Single-residue swaps in a nanobody against a Chloroflexota nucleotidyltransferase domain

The target was a nucleotidyltransferase domain-containing protein from a Chloroflexota bacterium, and the sequence used may represent one domain of it. The binder was a 122-residue nanobody. All structures and binding effects described here were computed, not measured.

Target sequence: MIDIAAVRRNLATRAERQLAEREKRRAAAEQAVTAAARRAAPSFPSVRRVFLFGSVIRNNAFRADSDVDVAVEGLGTADYFAIWRAIEEAAPEWTVDVRDITQPSEFADRVRSTGKQIYERVDPTAEG

Starting nanobody sequence: QVQLQESGGGSVQAGGSLTLSCAASGYGSRIFLMGWFRQAPGKENEGVAAISIYTGSTTYADSVKGRFTISRDNAKDTVYLRMNSLKPEDTAIYYCASLSRNPRTGKTTIYWGQGTQVTVSS

In silico complex, binder last:
């Protein structure tokens, strides 16, 4: 005697748990890379803003093999190597993909409008 | 472990052009970023250009914007630096660099080539 209703409830509960674990992984990646970027960015005087974008900031879009997408505004060439290395070393469980959005572009505009800003440099001489 | 081999350096007159190439061999290493640095006598190492391997996103030093172009061969782990309108102040040893993850250790490391001389005479 198979209880069909009990089988359905068990399958639904397993699916809900799998979605919850995926969201937990996404949130952990977001938190770790945010912390790593906030620790690294102050050491780079030209860096103005840092954003997360892509699947890491969308519910249920972040997969086990996803990179954490990071966009940096105000990035010099040597700083590109150094900030990427610094973020990877501070968040070693996660693989990041660092994009330079210093120059105007449709991509940069989309990141600035739909991404999650996680850092902005405070100019100590910009007092009101 | 990544190995980098530069070529294409040499001497040119001011206003001339050169193209540098850098071939990477990554023995199980994941390469994220490749680029060019330069060091002139008595000066610090300067980042010239870089390209993200996955996205093709590029960056340039202000001193070379509009004159230099970095690119990659999609079929090979090779990047190029096309240098136009060369000036005497571009004279330097040019080094290829890669940012790579060693799969054995998990460490992200900057690997350097041996360098190639570029000389621009007036």
């Amino acid at each position: 005697m198979i209880d069909i209703a009990a089988v359905r409830r068990n399958l639904a509960t397993r699916a809900e748990r799998q979605l919850a674990e995926r969201e937990k992984r996404r949130a952990a990646a977001e938190q770790a890379v945010t912390a790593a970027a906030r620790r690294a960015a102050p050491s780079f005087p030209s860096v103005r803003r840092v954003f997360l974008f892509g699947s890491v900031i969308r519910n249920n879009a972040f997969r086990a093999d996803s990179d954490v997408d990071v966009a940096v505004e105000g990035l010099g060439t040597a700083d590109y190597f150094a900030i990427w290395r610094a973020i990877e070393e501070a968040a070693p469980e996660w693989t990041v993909d660092v994009r330079d959005i210093t120059q105007p572009s449709e991509f940069a505009d989309r990141v600035r409008s739909t991404g999650k800003q996680i850092y902005e440099r405070v100019d100590p001489t910009a007092e009101g | 472990q990544v190995q980098l081999q530069e070529s294409g350096g040499g001497s040119v007159q001011a206003g001339g052009s050169l193209t540098l190439s850098c071939a990477a061999s990554g023995y199980g290493s994941r390469i994220f970023l490749m680029g060019w640095f330069r060091q002139a006598p008595g000066k610090e190492n300067e980042g010239v250009a870089a390209i993200s391997i996955y996205t093709g996103s590029t960056t340039y030093a202000d001193s070379v914007k509009g004159r230099f172009t970095i690119s990659r061969d999609n079929a090979k782990d090779t990047v190029y630096l096309r240098m136009n309108s060369l000036k005497p102040e571009d004279t330097a040893i040019y080094y290829c660099a890669s940012l790579s993850r060693n799969p054995r250790t998990g460490k992200t490391t900057i690997y350097w080539g041996q360098g190639t001389q570029v000389t621009v005479s007036s």

Residues were numbered sequentially along each chain, without an antibody numbering scheme. The site on the target comprised a helical face bearing Tyr80, Phe81, Trp84, Arg85 and Glu88, a strand running from Thr95 to Asp100, and nearby loop residues including Asp67. Each candidate carried one swap in the running best, which at first was the starting nanobody.

Candidate 1. With Leu33→Val engineered into CDR1, the target was predicted to find the binder an essentially unchanged partner. The shorter valine still lay against the target's Tyr80, Phe81 and Trp84, as leucine had. Binder Thr59 exchanged its hydrogen bond to target Thr77 for simple packing. Leu33 was retained.

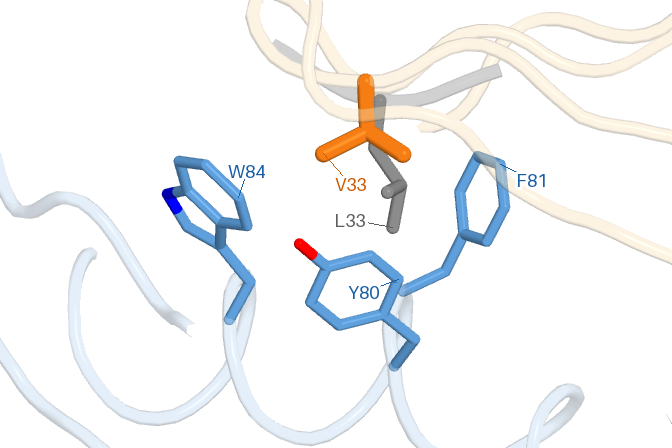
Leu33→Val beside target Tyr80, Phe81 and Trp84, with the old side chain in gray, the new one in orange and target residues in blue. Here and below, any dashes link polar atoms that lie close in one sampled model; the text follows the consensus of the predictions, so the two can differ.

Candidate 2. The modelled grip of the CDR2 variant Ser57→Val was far looser than before. Serine had only grazed the target's Tyr80, Arg99 and Asp100, and the variant could not be placed reliably on the target. Valine branches close to the backbone and may have disturbed the loop, but no contacts were available to test that inference. The swap was discarded.

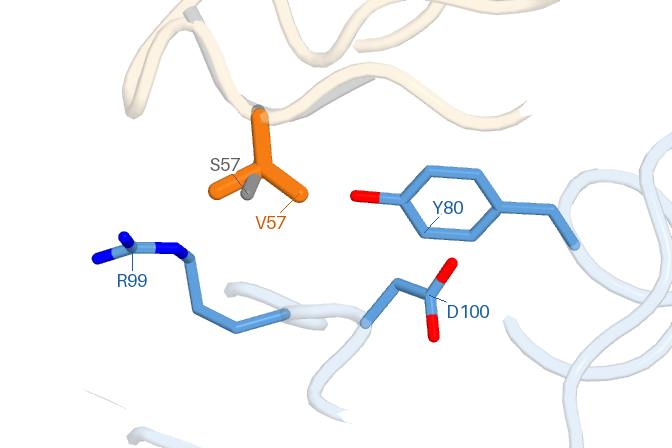
Ser57→Val near target Tyr80, Arg99 and Asp100, with the variant laid onto the earlier design's pose.

Candidate 3. Upon Tyr54→Asn in CDR2, the complex was predicted to form more readily. Tyrosine had made no consistent contact, and asparagine merely brushed the target's Asp67 and Asp97. In CDR3, binder Arg101 gained a hydrogen bond to target Thr95, and binder Thr108 gained one to target Glu88. Removing an unengaged aromatic ring may have let the binder settle more closely. This candidate became the running best.

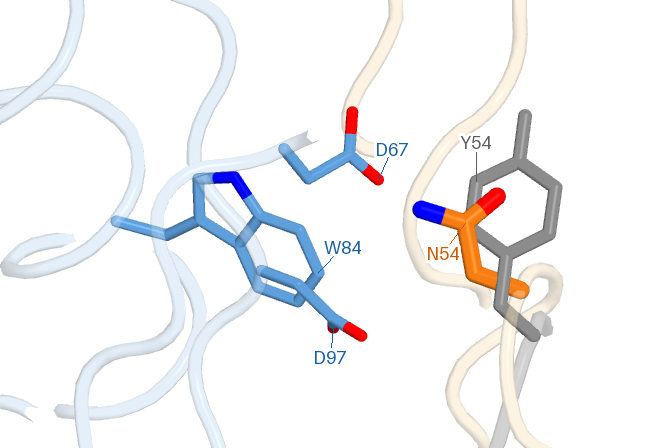
Tyr54→Asn with target Asp67, Trp84 and Asp97.

Candidate 4. In the presence of Ile110→Val in CDR3, computed binding appeared diminished. Isoleucine had rested against the target's Phe81 and Arg85, whereas valine, one methylene shorter, held neither consistently. A new hydrogen bond from the backbone of binder Ala61 to target Thr77 apparently did not compensate for the lost reach. Ile110 stayed.

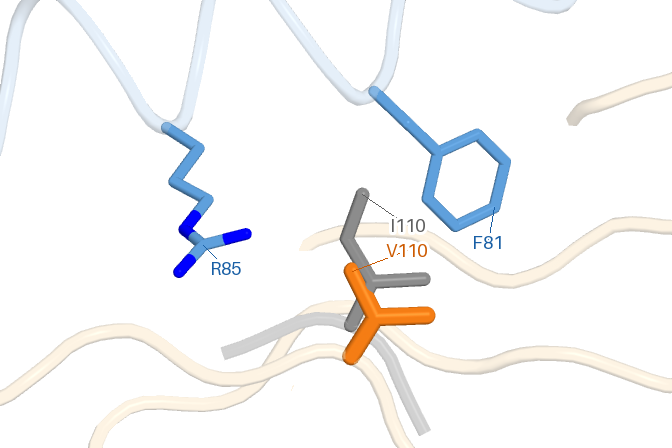
Ile110→Val beside target Phe81 and Arg85.

Candidate 5. Thr55→Asp in CDR2 was expected to weaken binding greatly. Threonine had leaned on the target's Arg99, but aspartate formed no salt bridge with that arginine and no other lasting contact. Target Asp97 and Asp100 flank Arg99, so charge repulsion was a possible cause. The swap was rejected.

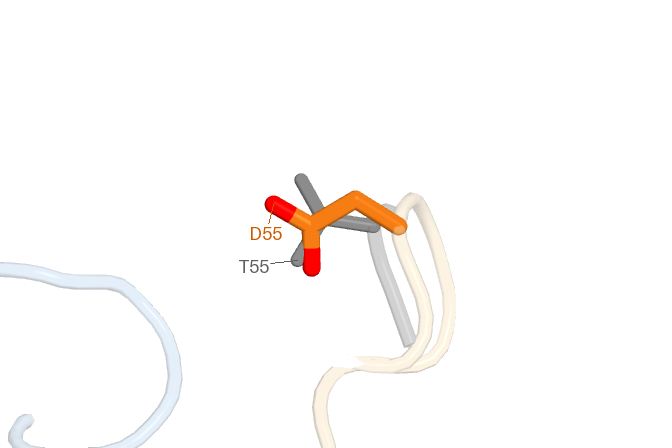
Thr55→Asp, with the old binder laid onto the new pose and no target residue close enough to be drawn.

Candidate 6. For Phe32→Arg in CDR1, predicted affinity increased relative to the running best. Phenylalanine had lain against the target's Trp84. Arginine preserved that contact while adding salt bridges to target Asp67 and Glu88 and a hydrogen bond to the backbone of target Val96. Binder Arg101 also gained a hydrogen bond to the backbone of target Pro92. A long side chain with a positive tip plausibly suited an aromatic ring bordered by acids. The swap was carried forward.

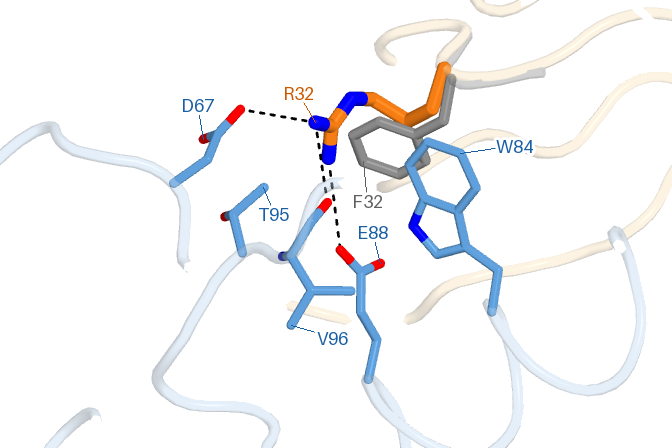
Phe32→Arg among target Asp67, Trp84, Glu88, Thr95 and Val96.

Candidate 7. Once Ser52→Leu was introduced into CDR2, the target was predicted to find the binder a tighter partner. Serine had scarcely reached the target's Trp84 and Asp97, while leucine nestled against Trp84 and Arg99. Filling this space seemed to outweigh the loss of the salt bridge between binder Arg32 and target Asp67. Leu52 joined Asn54 and Arg32 in the running best.

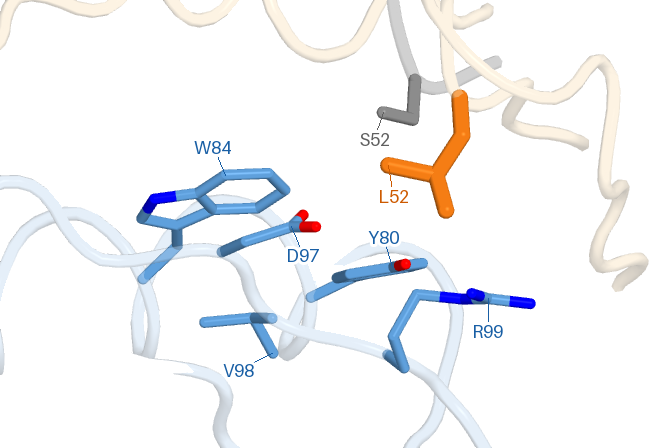
Ser52→Leu among target Tyr80, Trp84, Asp97, Val98 and Arg99.

Candidate 8. The Leu52→Asn variant's computed grip was about as tight as before. In place of leucine's packing against the target's Trp84 and Arg99, asparagine formed hydrogen bonds to Tyr80, Asp97 and the backbone of Val98. Binder Thr55 regained contact with target Arg99, and binder Ala50 lost contact with target Phe81. The position thus seemed to accept either nonpolar or polar chemistry, provided the side chain reached the target. Leu52 was kept.

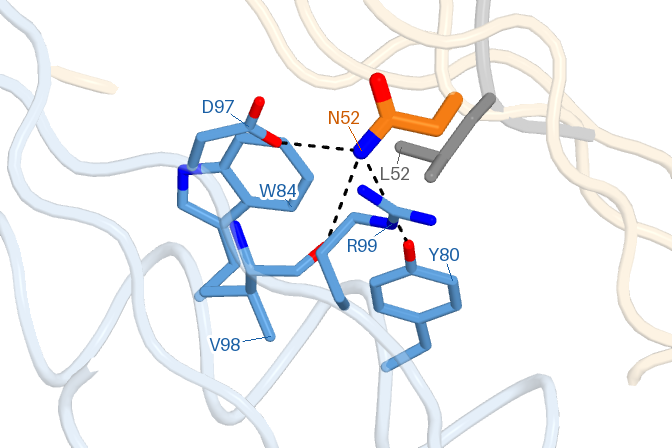
Leu52→Asn among target Tyr80, Trp84, Asp97, Val98 and Arg99.

Candidate 9. Upon Arg32→Asp, the modelled complex formed less readily. Aspartate still touched the target's Trp84, but the salt bridge to Glu88 disappeared. Binder Arg101 also lost its packing against target Glu88 and its hydrogen bond to the backbone of target Pro92. The charge reversal supported the inference that this acidic neighborhood favored a positive residue, and Arg32 remained.

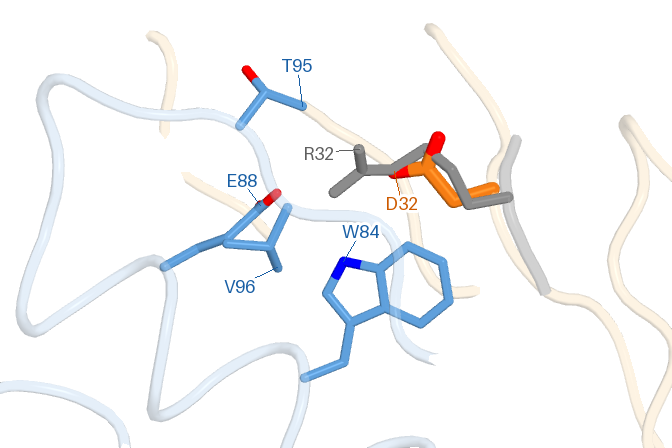
Arg32→Asp with target Trp84, Glu88, Thr95 and Val96.

Candidate 10. With Ile110→Glu present, predicted binding appeared diminished. Glutamate stayed against the target's Arg85 and formed a salt bridge with it, but gave up isoleucine's contact with Phe81. Binder Ala50 also left target Phe81, and binder Arg101 no longer rested against target Glu88. Both valine and glutamate had now lost Phe81, suggesting that this hydrophobic contact was worth more than an added charge pair. The swap was dropped.

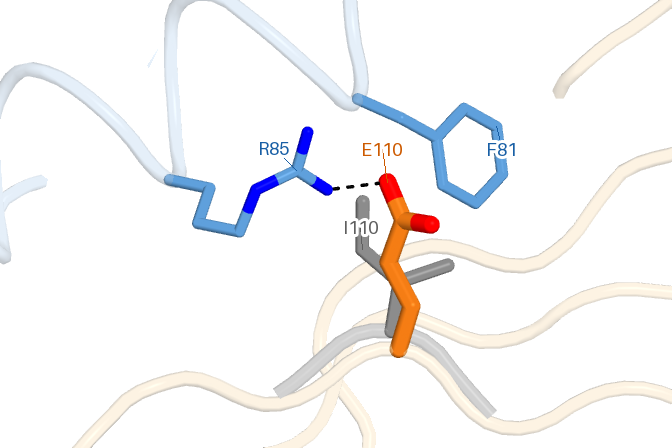
Ile110→Glu beside target Phe81 and Arg85.

Candidate 11. Thr108→Trp in CDR3 was expected to weaken binding severely. Threonine had fitted against the target's Arg85 and Glu88, with a hydrogen bond to the latter. Tryptophan kept the Glu88 interactions but traded Arg85 for Thr95. In the binder, Arg30 lost its salt bridge to target Asp67, Arg32 switched from target Glu88 to Asp67, and Ala50 lost target Phe81. These scattered changes suggested that the bulky ring had shifted the interface. Thr108 was retained.

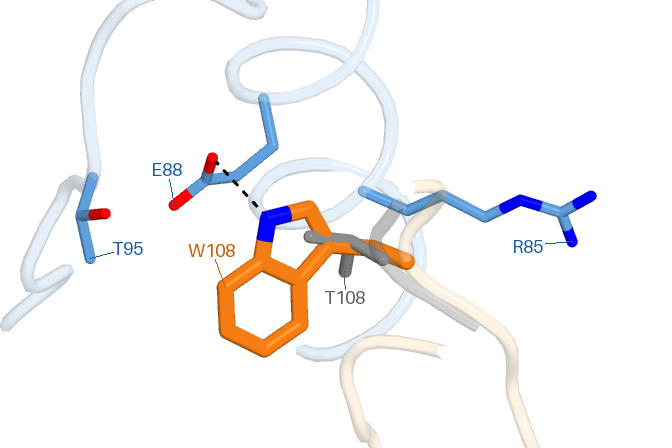
Thr108→Trp with target Arg85, Glu88 and Thr95.

Candidate 12. For Asn54→Thr, computed affinity roughly matched the running best. Asparagine had only skimmed the target's Asp97, and threonine made no persistent contact, although binder Arg32 recovered its salt bridge to target Asp67. The earlier gain at this position therefore probably owed more to removing tyrosine than to anything specific to asparagine. Asn54 stayed in place.

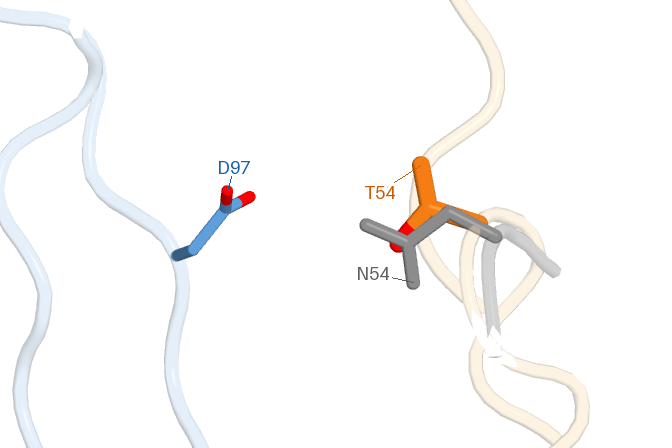
Asn54→Thr near target Asp97.

Candidate 13. With Gly35→Asp built into CDR1, the target was predicted to find the binder a far looser partner. Glycine had sat just within reach of the target's Phe81, and the variant yielded no trustworthy arrangement of the complex. Any explanation was therefore tentative, but a charged side chain beside that aromatic ring would likely be both crowded and poorly hydrated. The swap was not adopted.

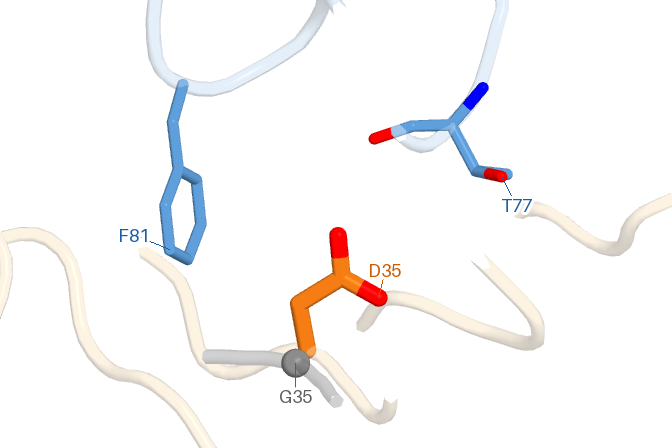
Gly35→Asp near target Thr77 and Phe81.

Candidate 14. When Leu33→Val was repeated in the binder now carrying Arg32, Leu52 and Asn54, the modelled grip was far looser than before. Valine again met the same target residues as leucine, namely Tyr80, Phe81 and Trp84, while binder Ala50 moved from Phe81 to Tyr80. These contacts did not explain so large a decline. The contrast with candidate 1 suggested that tolerance of the shorter side chain depended on the surrounding sequence. Leu33 was kept.

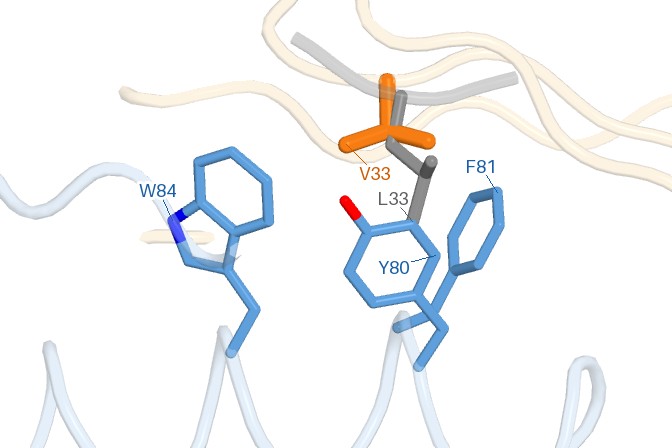
Leu33→Val beside target Tyr80, Phe81 and Trp84.

Candidate 15. Upon Leu99→Met in CDR3, the complex was predicted to form less readily. Leucine had spanned the target's Phe81, Trp84 and Arg85. Methionine held the aromatic rings but lost Arg85, and binder Ala50 again parted from target Phe81. The branched leucine probably filled this spot better than the slimmer, more flexible methionine, and it was retained.

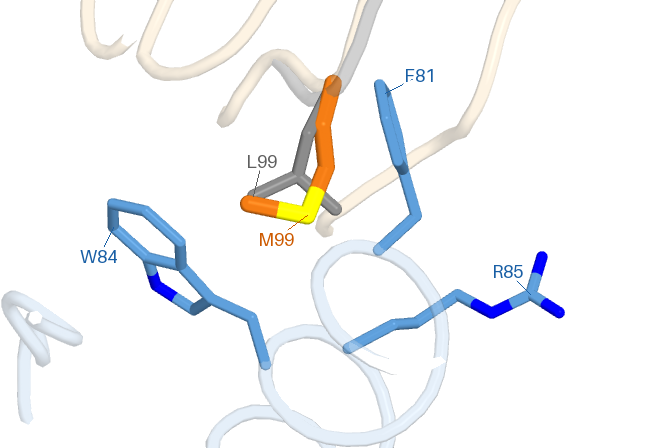
Leu99→Met beside target Phe81, Trp84 and Arg85.

Candidate 16. In the presence of Ser57→Phe, computed binding appeared largely unaffected. Serine had made only glancing contact with the target's Arg99, and phenylalanine lay against Asp100 without evident benefit. Since the larger ring was tolerated, size alone was unlikely to explain valine's effect in candidate 2, although the two were tested in different backgrounds. Ser57 remained.

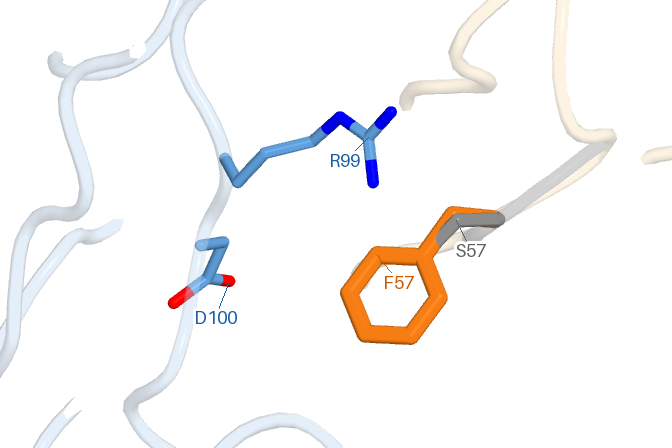
Ser57→Phe near target Arg99 and Asp100.

The best design overall was candidate 7, which combined Phe32→Arg, Ser52→Leu and Tyr54→Asn. It was predicted to bind far better than the starting nanobody, and its interface was modelled with confidence.

Final nanobody sequence: QVQLQESGGGSVQAGGSLTLSCAASGYGSRIRLMGWFRQAPGKENEGVAAILINTGSTTYADSVKGRFTISRDNAKDTVYLRMNSLKPEDTAIYYCASLSRNPRTGKTTIYWGQGTQVTVSS

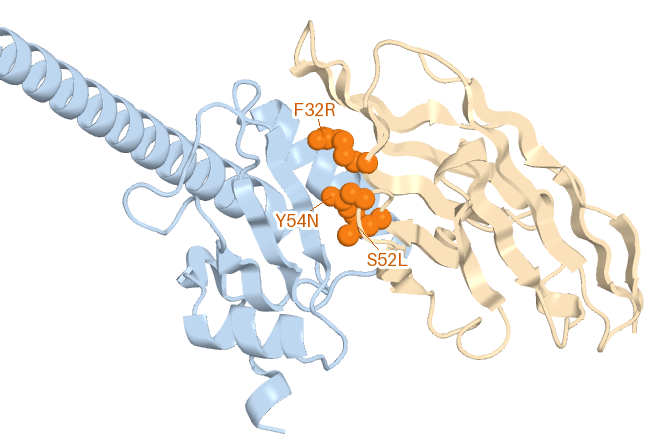
The whole final complex, with the target in pale blue, the binder in pale orange and the side chains that differ from the start as orange spheres.

The predictions favored a hydrophobic center over the target's Tyr80, Phe81 and Trp84. Binder Leu33, Leu99 and Ile110 covered this patch, supported by Phe37, Ala50, Thr59 and Ala97. Around it they favored positive residues facing the target's acids, with binder Arg30 at Asp67 and binder Arg32 and Arg101 at Glu88. Binder position 52 was best served by a side chain reaching farther than serine, either leucine for packing or asparagine for hydrogen bonds. Position 54 suited a small polar residue, and position 108 suited a compact threonine bonded to target Glu88.

The predictions argued against acidic residues at binder positions 32, 35, 55 and 110, even where a salt bridge formed. They also disfavored tryptophan at 108, methionine at 99, and valine at 57, at 110 and, in the improved binder, at 33. Overall, they favored keeping the target's aromatic patch fully covered while engaging the acids at its rim.